Fitting a minibinder to a clostridial cysteine desulfurase

The surface this binder covers is part helix and part loop, with tyrosines set among charged side chains. It belongs to a cysteine desulfurase family protein from Clostridia, and the design facing it is a 64-residue minibinder. Every structure and outcome here is a prediction, with no measured affinity behind it.

Target sequence: MIYFDNAATTYPKPPEVIKTMSRATVRYGANPGRGGHKMSYLTSEAVYETRKRVAEFFGTDAPENVIFTKNCTEALNIVIKGLCVPGCRFICSSLDHNAVIRPLEELRRSGTADYDIAPVGKTDDETVANFKRLLRSNTRAVICTGASNVFGERLPTAKLARLAHENGALFILDAAQTAGIVNIDMRRDEIDFLCTAGHKGLYGPMGTGLLVINSDEHLNSLIEGGTGSFSAVLSQPEIYPDRFESGTLNVPGILSLGEGIRFVSDRGVSRIYKSEQGHIADIYKALKNIPNVRLYTDPFSSEKSYVPLLSFNVDGLHSEQTAALLANDNIAVRAGLHCAPSAHKTYGTLREGTVRIAPSIFTKKQDVNLLLTSVVKIAKNS

Starting binder: RPATWPEYLDEAGELTRRPEYRGVSARTASRAAWLVVEELREGRVEATMDALLERFREKLAALR

The predicted pose of the binder on its target:
């Protein structure tokens, strides 16, 4: 299988991530927690070391502010719903994923909060100006994706964070497409909350995610329950991370995610980006020269920055038809709306969707060549 | 009494619920609690509940 669906989940996983899944079950098979026996203590130590690695990776030093979630969607829900105060507003971008928009729309429908969608402009300065026009005295937070999961376009997150703070608002980063691919430093970039999946650019297992907190703002809990602490007290704990980690932790997933982050750190985020963007350069140059192939972005434009992914269509075919033809040549891609209909409205692709190509650090030049041979064949026969 | 850091964190969290700590933010309480965990893991505070809780009160006072 030639695999170009890495923006959905990375494949393969690094060997140490795979090994840790089974080793953790044996070595750390006891539930972590307080007041436990030696096995529980050893598990608590391993989880704590993983929190330290996450904190360091994102440029913060408080392991207690690293919250393990099951995915990026849970992390986004914790922050969005946890920050709500009566009558507040949020601003998100036209490129955001449904994981951002749907929680906001639910809050709007219930009358709890409202939100605005800032159009992403032709330049970063235009994008910042579009957000600035929407800021109000009751704006609670600006939320944006680090990059579109459909078109790869990066947003000017550091500038938007500064804009938010200048206007009394918090800044929430959806890092699902940038974590492990773009250097992120939460202190330098003034990010109050970072949400990401563990299984994309961090090379962790599916069913892992992160919320990293860099703000003094109180968050209401989202999911209440047993935390292994404070058993005689009826209310949810206030101490981090327990407040946000109800239920037994996914210890094997957490420890494996820690190895994924180690893998990324050891390779270097910038070197991973350069490798993957080199594949995108080859793909873009080839596809640009095929008459029936439609592209929507120039990832080498001087006006915008991109993560290493590219969307295209073949004229006369819906994206799902093109993906099915690629699958016949043993090439895995994803077609459709990619849970980001607002991004497709922006680029005029809502009806047909797009075929998305996303390499990983494991993608080989031969994989790119076979992909391109298949697309040429499909375009000739369309 | 001898204590592990997970046992200590339970007691530290209970202390923050007392009226004299009303108004301390969850982040401040959490930072204070985990700073003591770091000291314990580095061998810079005695591994007894009394010593750990006294250190926690000191950290809280410094951060408030």
């Amino acid at each position: 299988m030639i695999y170009f669906d890495n923006a959905a989940t990375t494949y393969p996983k690094p060997p140490e991530v795979i090994k840790t899944m089974s080793r953790a079950t044996v070595r750390y098979g006891a539930n972590p927690g307080r007041g436990g026996h030696k096995m529980s203590y050893l598990t608590s130590e391993a989880v704590y070391e993983t929190r330290k690695r996450v904190a360091e990776f994102f440029g913060t030093d408080a392991p207690e502010n690293v919250i393990f979630t099951k995915n990026c969607t849970e992390a986004l829900n914790i922050v969005i719903k946890g920050l709500c105060v009566p009558g507040c507003r949020f601003i998100c971008s036209s490129l955001d994923h449904n994981a951002v928009i749907r929680p906001l729309e639910e809050l709007r429908r219930s009358g709890t909060a409202d939100y605005d969608i800032a159009p992403v402009g032709k330049t970063d300065d235009e994008t910042v100006a579009n957000f600035k026009r929407l800021l109000r005295s009751n704006t609670r937070a600006v939320i944006c994706t680090g990059a579109s999961n459909v078109f790869g376009e990066r947003l000017p997150t550091a500038k938007l964070a500064r804009l938010a703070h200048e206007n009394g608002a918090l800044f929430i980063l959806d890092a699902a497409q940038t974590a492990g691919i773009v250097n992120i430093d939460m202190r330098r970039d003034e990010i109050d909350f970072l949400c990401t999946a563990g299984h994309k650019g961090l090379y962790g297992p599916m069913g892992t995610g992160l919320l990293v907190i860099n703000s003094d703002e109180h968050l209401n809990s989202l999911i209440e329950g047993g935390t292994g602490s404070f058993s005689a007290v009826l209310s949810q704990p206030e101490i981090y991370p327990d407040r946000f980690e109800s239920g037994t932790l996914n210890v094997p997933g957490i420890l494996s995610l820690g190895e994924g982050i180690r893998f990324v750190s050891d390779r270097g985020v910038s070197r991973i980006y350069k490798s993957e963007q080199g594949h995108i350069a080859d793909i873009y140059k080839a596809l640009k020269n095929i008459p029936n192939v439609r592209l929507y972005t120039d990832p080498f434009s001087s006006e915008k920055s991109y993560v290493p992914l590219l969307s295209f269509n073949v004229d006369g075919l819906h994206s799902e038809q093109t993906a099915a033809l690629l699958a016949n040549d043993n090439i895995a891609v994803r077609a459709g709306l990619h849970c980001a209909p607002s991004a497709h409205k922006t680029y005029g692709t809502l009806r047909e969707g797009t075929v998305r190509i996303a390499p990983s650090i494991f993608t080989k030049k031969q994989d790119v060549n076979l992909l391109l041979t298949s697309v040429v064949k499909i375009a000739k026969n369309s | 009494r001898p204590a592990t850091w997970p046992e200590y964190l339970d007691e530290a969290g209970e202390l923050t619920r007392r009226p004299e700590y009303r108004g301390v933010s969850a982040r401040t309480a959490s930072r204070a609690a985990w700073l003591v965990v770091e000291e314990l893991r580095e061998g810079r505070v005695e591994a007894t509940m009394d010593a750990l809780l006294e250190r926690f009160r000191e950290k809280l006072a410094a951060l408030r």

Each step makes substitutions in the baseline, the best binder so far, and is judged against it.

Binder P6, in the first helix, rests on target R34 and Y41. Binder R31, in the second, touches target A62 and forms a salt bridge with E64. Does P6->E + R31->M sacrifice binding strength? Yes, predicted strength falls sharply, and the baseline stays. The variant cannot be placed reliably on the target. Losing the proline's packing or the arginine's charge could explain this, but the two effects cannot be separated.

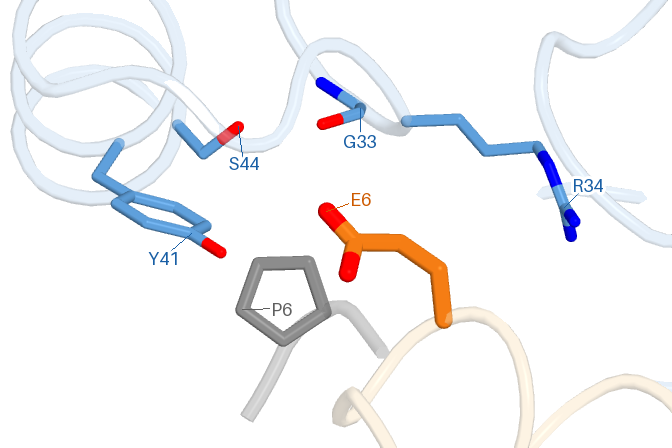
P6->E near target G33, R34, Y41 and S44, with the old side chain gray, the new one orange and target residues blue. Only one of the repeated predictions is pictured each time, with dashes for its possible hydrogen bonds; the text counts only contacts that most of the models share.

Binder R17, in the first helix, touches target V233 and hydrogen-bonds to S235, while binder S30, in the second, lies against target Y240 and hydrogen-bonds to its backbone. Does R17->Q + S30->M do anything to binding at all? Yes, it weakens predicted binding and is dropped. Q17 finds no lasting partner, and M30 touches target I239 instead. Binder W34 also loses its hold on target Y240 and P241. The lost hydrogen bonds may outweigh a new salt bridge from binder E38 to target K52.

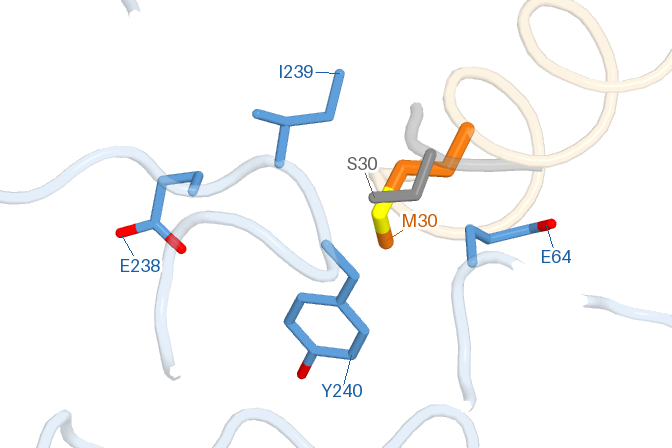
S30->M near target E64, E238, I239 and Y240.

Binder D10, in the first helix, pairs with target R34 and touches S229, whereas binder A47 sits in a loop without steady contact. Should we prioritize D10->P + A47->P when choosing binders to make? Yes, computed binding rises, and this becomes the baseline. P10 keeps only target S229, and P47 gains no partner. The contacts do not explain the gain, though either proline might help by restricting the backbone.

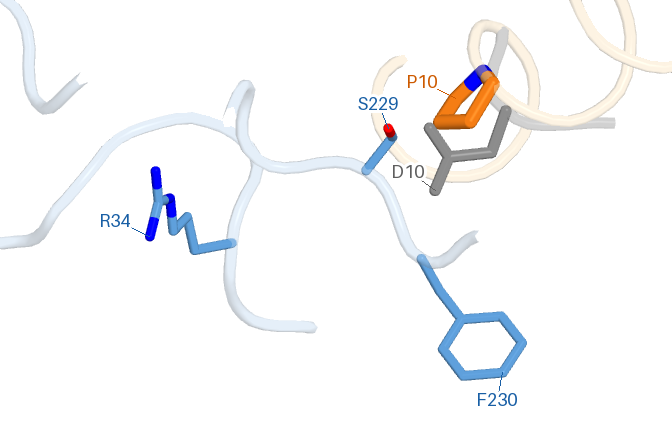
D10->P near target R34, S229 and F230.

Binder W34, in the second helix, lies against target Y48, E64 and P241 and hydrogen-bonds to the Y240 backbone. Is W34->Y likely to hurt the interaction? No, it is expected to help, and we carry it forward. Y34 loses the hydrogen bond but keeps the packing, while binder S30 now reaches target E64 and binder V37 reaches target Y48. The smaller ring may let the helix settle closer.

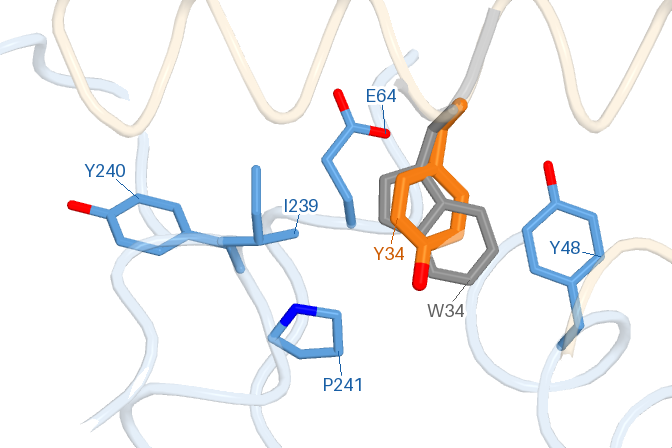
W34->Y near target Y48, E64, Y240 and P241.

Binder V24 lies in a loop with no regular target partner. Does V24->I sacrifice strength? No, predicted strength is roughly preserved, so the baseline keeps valine. I24 makes no lasting contact either, and binder V37 slips off target Y48 at no evident cost.

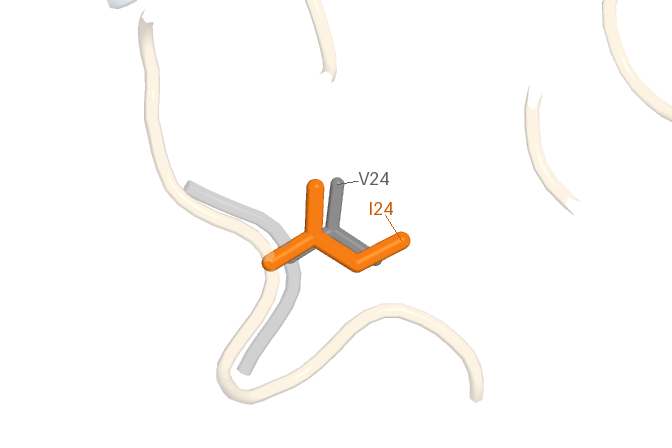
V24->I, with no target residue near enough to draw.

Binder G13, in the first helix, only grazes target F230 and I239. Does G13->A do anything to binding? Not really, it is modelled as neutral and is not kept. The added methyl group does nestle against both hydrophobic residues, so extra contact alone need not improve a design.

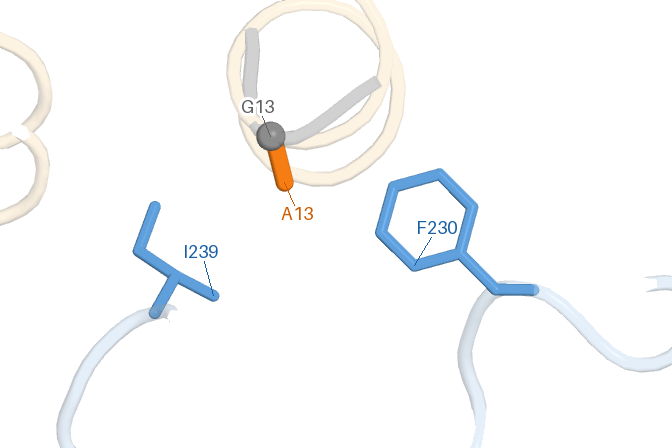
G13->A near target F230 and I239.

Neither binder T16, in the first helix, nor V45, in a loop, holds the target steadily. Should we prioritize T16->S + V45->I? No, predicted binding falls steeply, and we set it aside. S16 gains hydrogen bonds to target E238, I45 stays unengaged, and binder V37 leaves target Y48. That same loss was harmless with V24->I, so the contacts leave this drop unexplained.

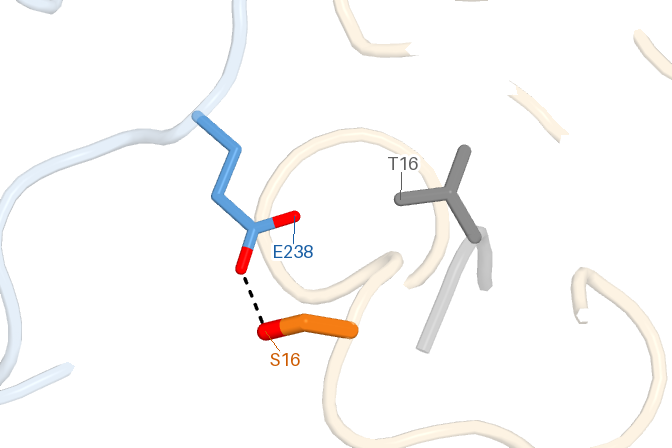
T16->S near target E238, with the old binder laid onto the new pose.

In the first helix, binder L9 brushes target F230, and binder E11 forms a salt bridge with target R34. Is L9->V + E11->R likely to hurt? No, it is predicted to help, and both substitutions join the baseline. V9 lightly touches target I239, R11 has no steady partner, and binder P6 leaves target G33. These contacts offer no clear reason for the gain, but they suggest the salt bridge is dispensable.

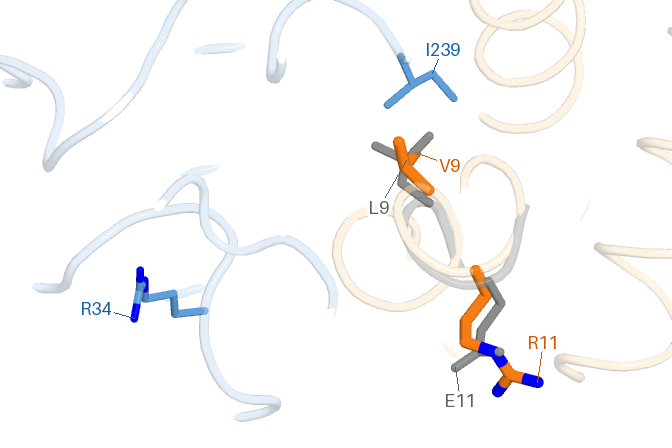
L9->V + E11->R near target R34 and I239.

Binder R41, in the second helix, forms salt bridges with target E45 and E49 and leans on Y48, though it sits near the target's positive K52. Does R41->E sacrifice strength? Yes, a great deal of computed strength is lost, so arginine stays. Binder E41 hydrogen-bonds to target Y41 but puts negative charge beside target E45, and binder E38 loses its packing on target Y48 and its bridge to K52. Trading attraction for repulsion at this acidic patch is the likely cause.

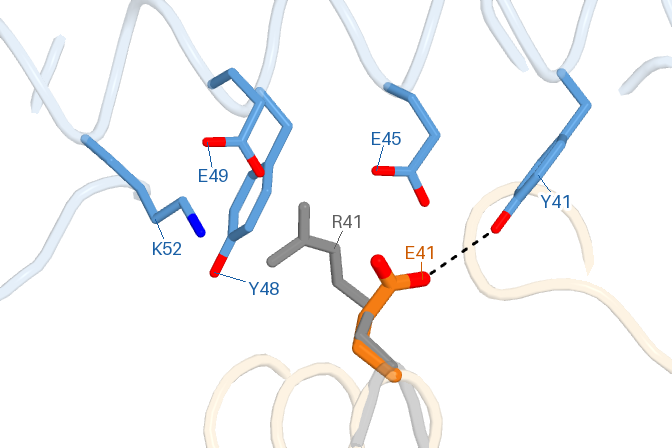
R41->E near target Y41, E45, Y48, E49 and K52.

On the same helix, binder R27 lies along target N214, S215 and D216, hydrogen-bonding to N214 and pairing with D216. Binder Y34 rests on target Y48, E64 and P241. Does R27->L + Y34->D change binding at all? Yes, it greatly weakens predicted binding and is discarded. No dependable bound arrangement emerges. Leucine cannot make arginine's polar contacts, and aspartate would replace a ring with negative charge near target E64; either could be responsible.

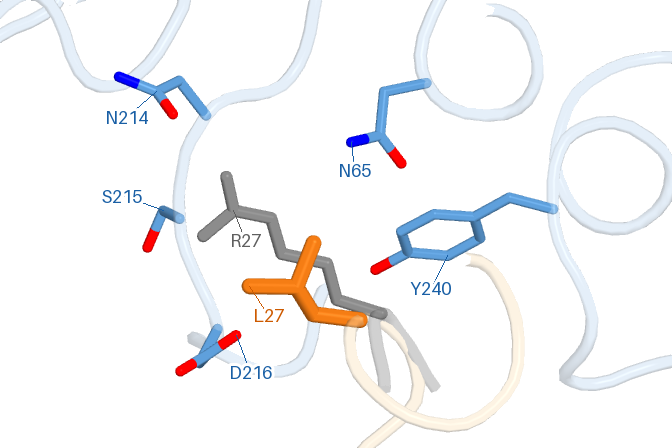
R27->L near target N214, S215 and D216, with the variant laid onto the earlier design's pose.

Binder E7, in the first helix, just skims target G36, while binder Y34 sits among target Y48, E64 and P241. Does E7->R + Y34->F deserve priority? No, expected binding drops heavily, and the baseline stands. The binder's placement becomes uncertain. Tyrosine's hydroxyl may matter at this partly polar site, but the new arginine could also be the cause.

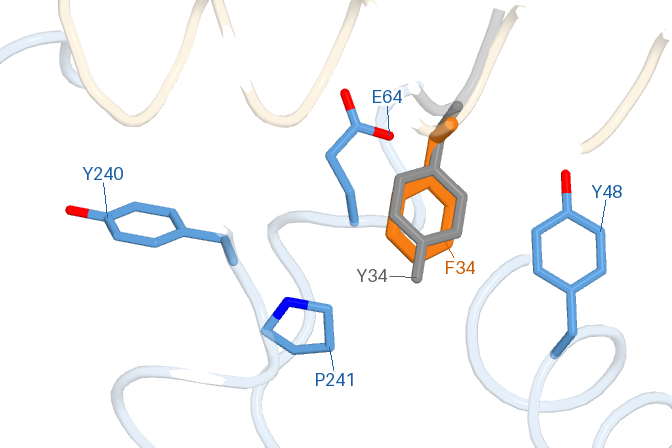
Y34->F near target Y48, E64, Y240 and P241.

Binder Y34 and R41 both touch target Y48, with R41 also bridging to target E45 and E49. Is Y34->F + R41->S likely to hurt? Yes, it is predicted to hurt badly, and neither substitution is kept. Again the complex is too uncertain to read. Serine cannot form those salt bridges, and although phenylalanine now appears in two poor variants, it is not tested alone.

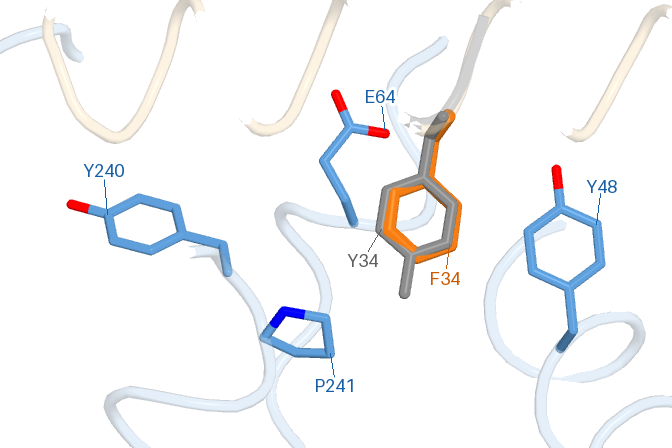
Y34->F, made alongside R41->S, near target Y48, E64, Y240 and P241.

Binder P10 touches target S229, and binder R41 engages target E45, Y48 and E49. Does P10->F + R41->H sacrifice strength? Yes, modelled strength is far lower, and the baseline holds. F10 meets target R34 and S231, and binder P6 regains target G33. H41 touches target E45 and Y48 and hydrogen-bonds to E45, but forms no salt bridge, while binder E38 loses target Y48 and K52. The shorter, mostly neutral histidine probably replaces arginine poorly, though F10 may share the blame.

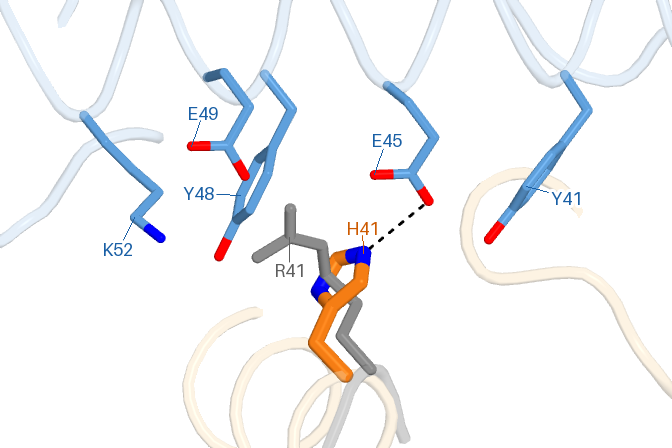
R41->H near target Y41, E45, Y48, E49 and K52.

The best design overall carries L9->V + D10->P + E11->R + W34->Y + A47->P. It is predicted to bind far better than the start, with a confidently modelled interface.

Final binder: RPATWPEYVPRAGELTRRPEYRGVSARTASRAAYLVVEELREGRVEPTMDALLERFREKLAALR

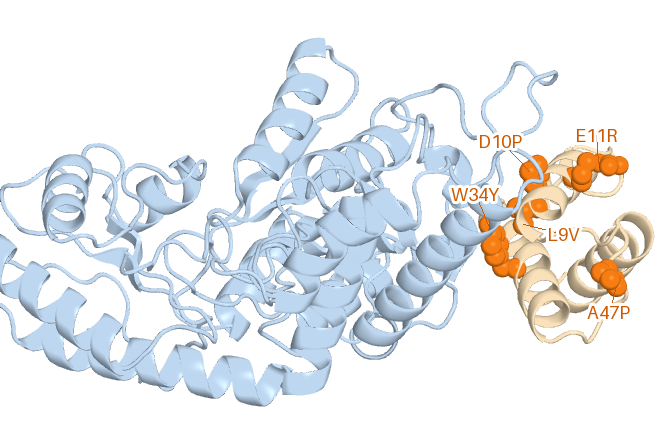
The whole final complex, with the target pale blue, the binder pale orange and side chains that differ from the start as orange spheres.

What, then, does this target want? The predictions favor a second helix gathered around target Y48, with binder Y34, V37, E38 and R41 all touching it. Tyrosine beats tryptophan at binder position 34, and position 41 favors a long, positive side chain reaching target E45 and E49. Binder R27 and R31 pair with target D216 and E64, and the small, polar S30 bonds to the backbone of target Y240. Near the binder's start, T4, W5 and P6 cover target Y41, and further along, binder R17 reaches the target loop around S235. Most of these roles rest on modelled contacts or paired substitutions.

The predictions also favor binder P10 with P47, and V9 with R11, though only as pairs, and they do not require a salt bridge to target R34. They give no reward for slightly more bulk at binder positions 13 or 24. They argue against negative charge at position 41 and, less certainly, against giving up Y34 or the polar contacts of R17, R27, S30 and R31.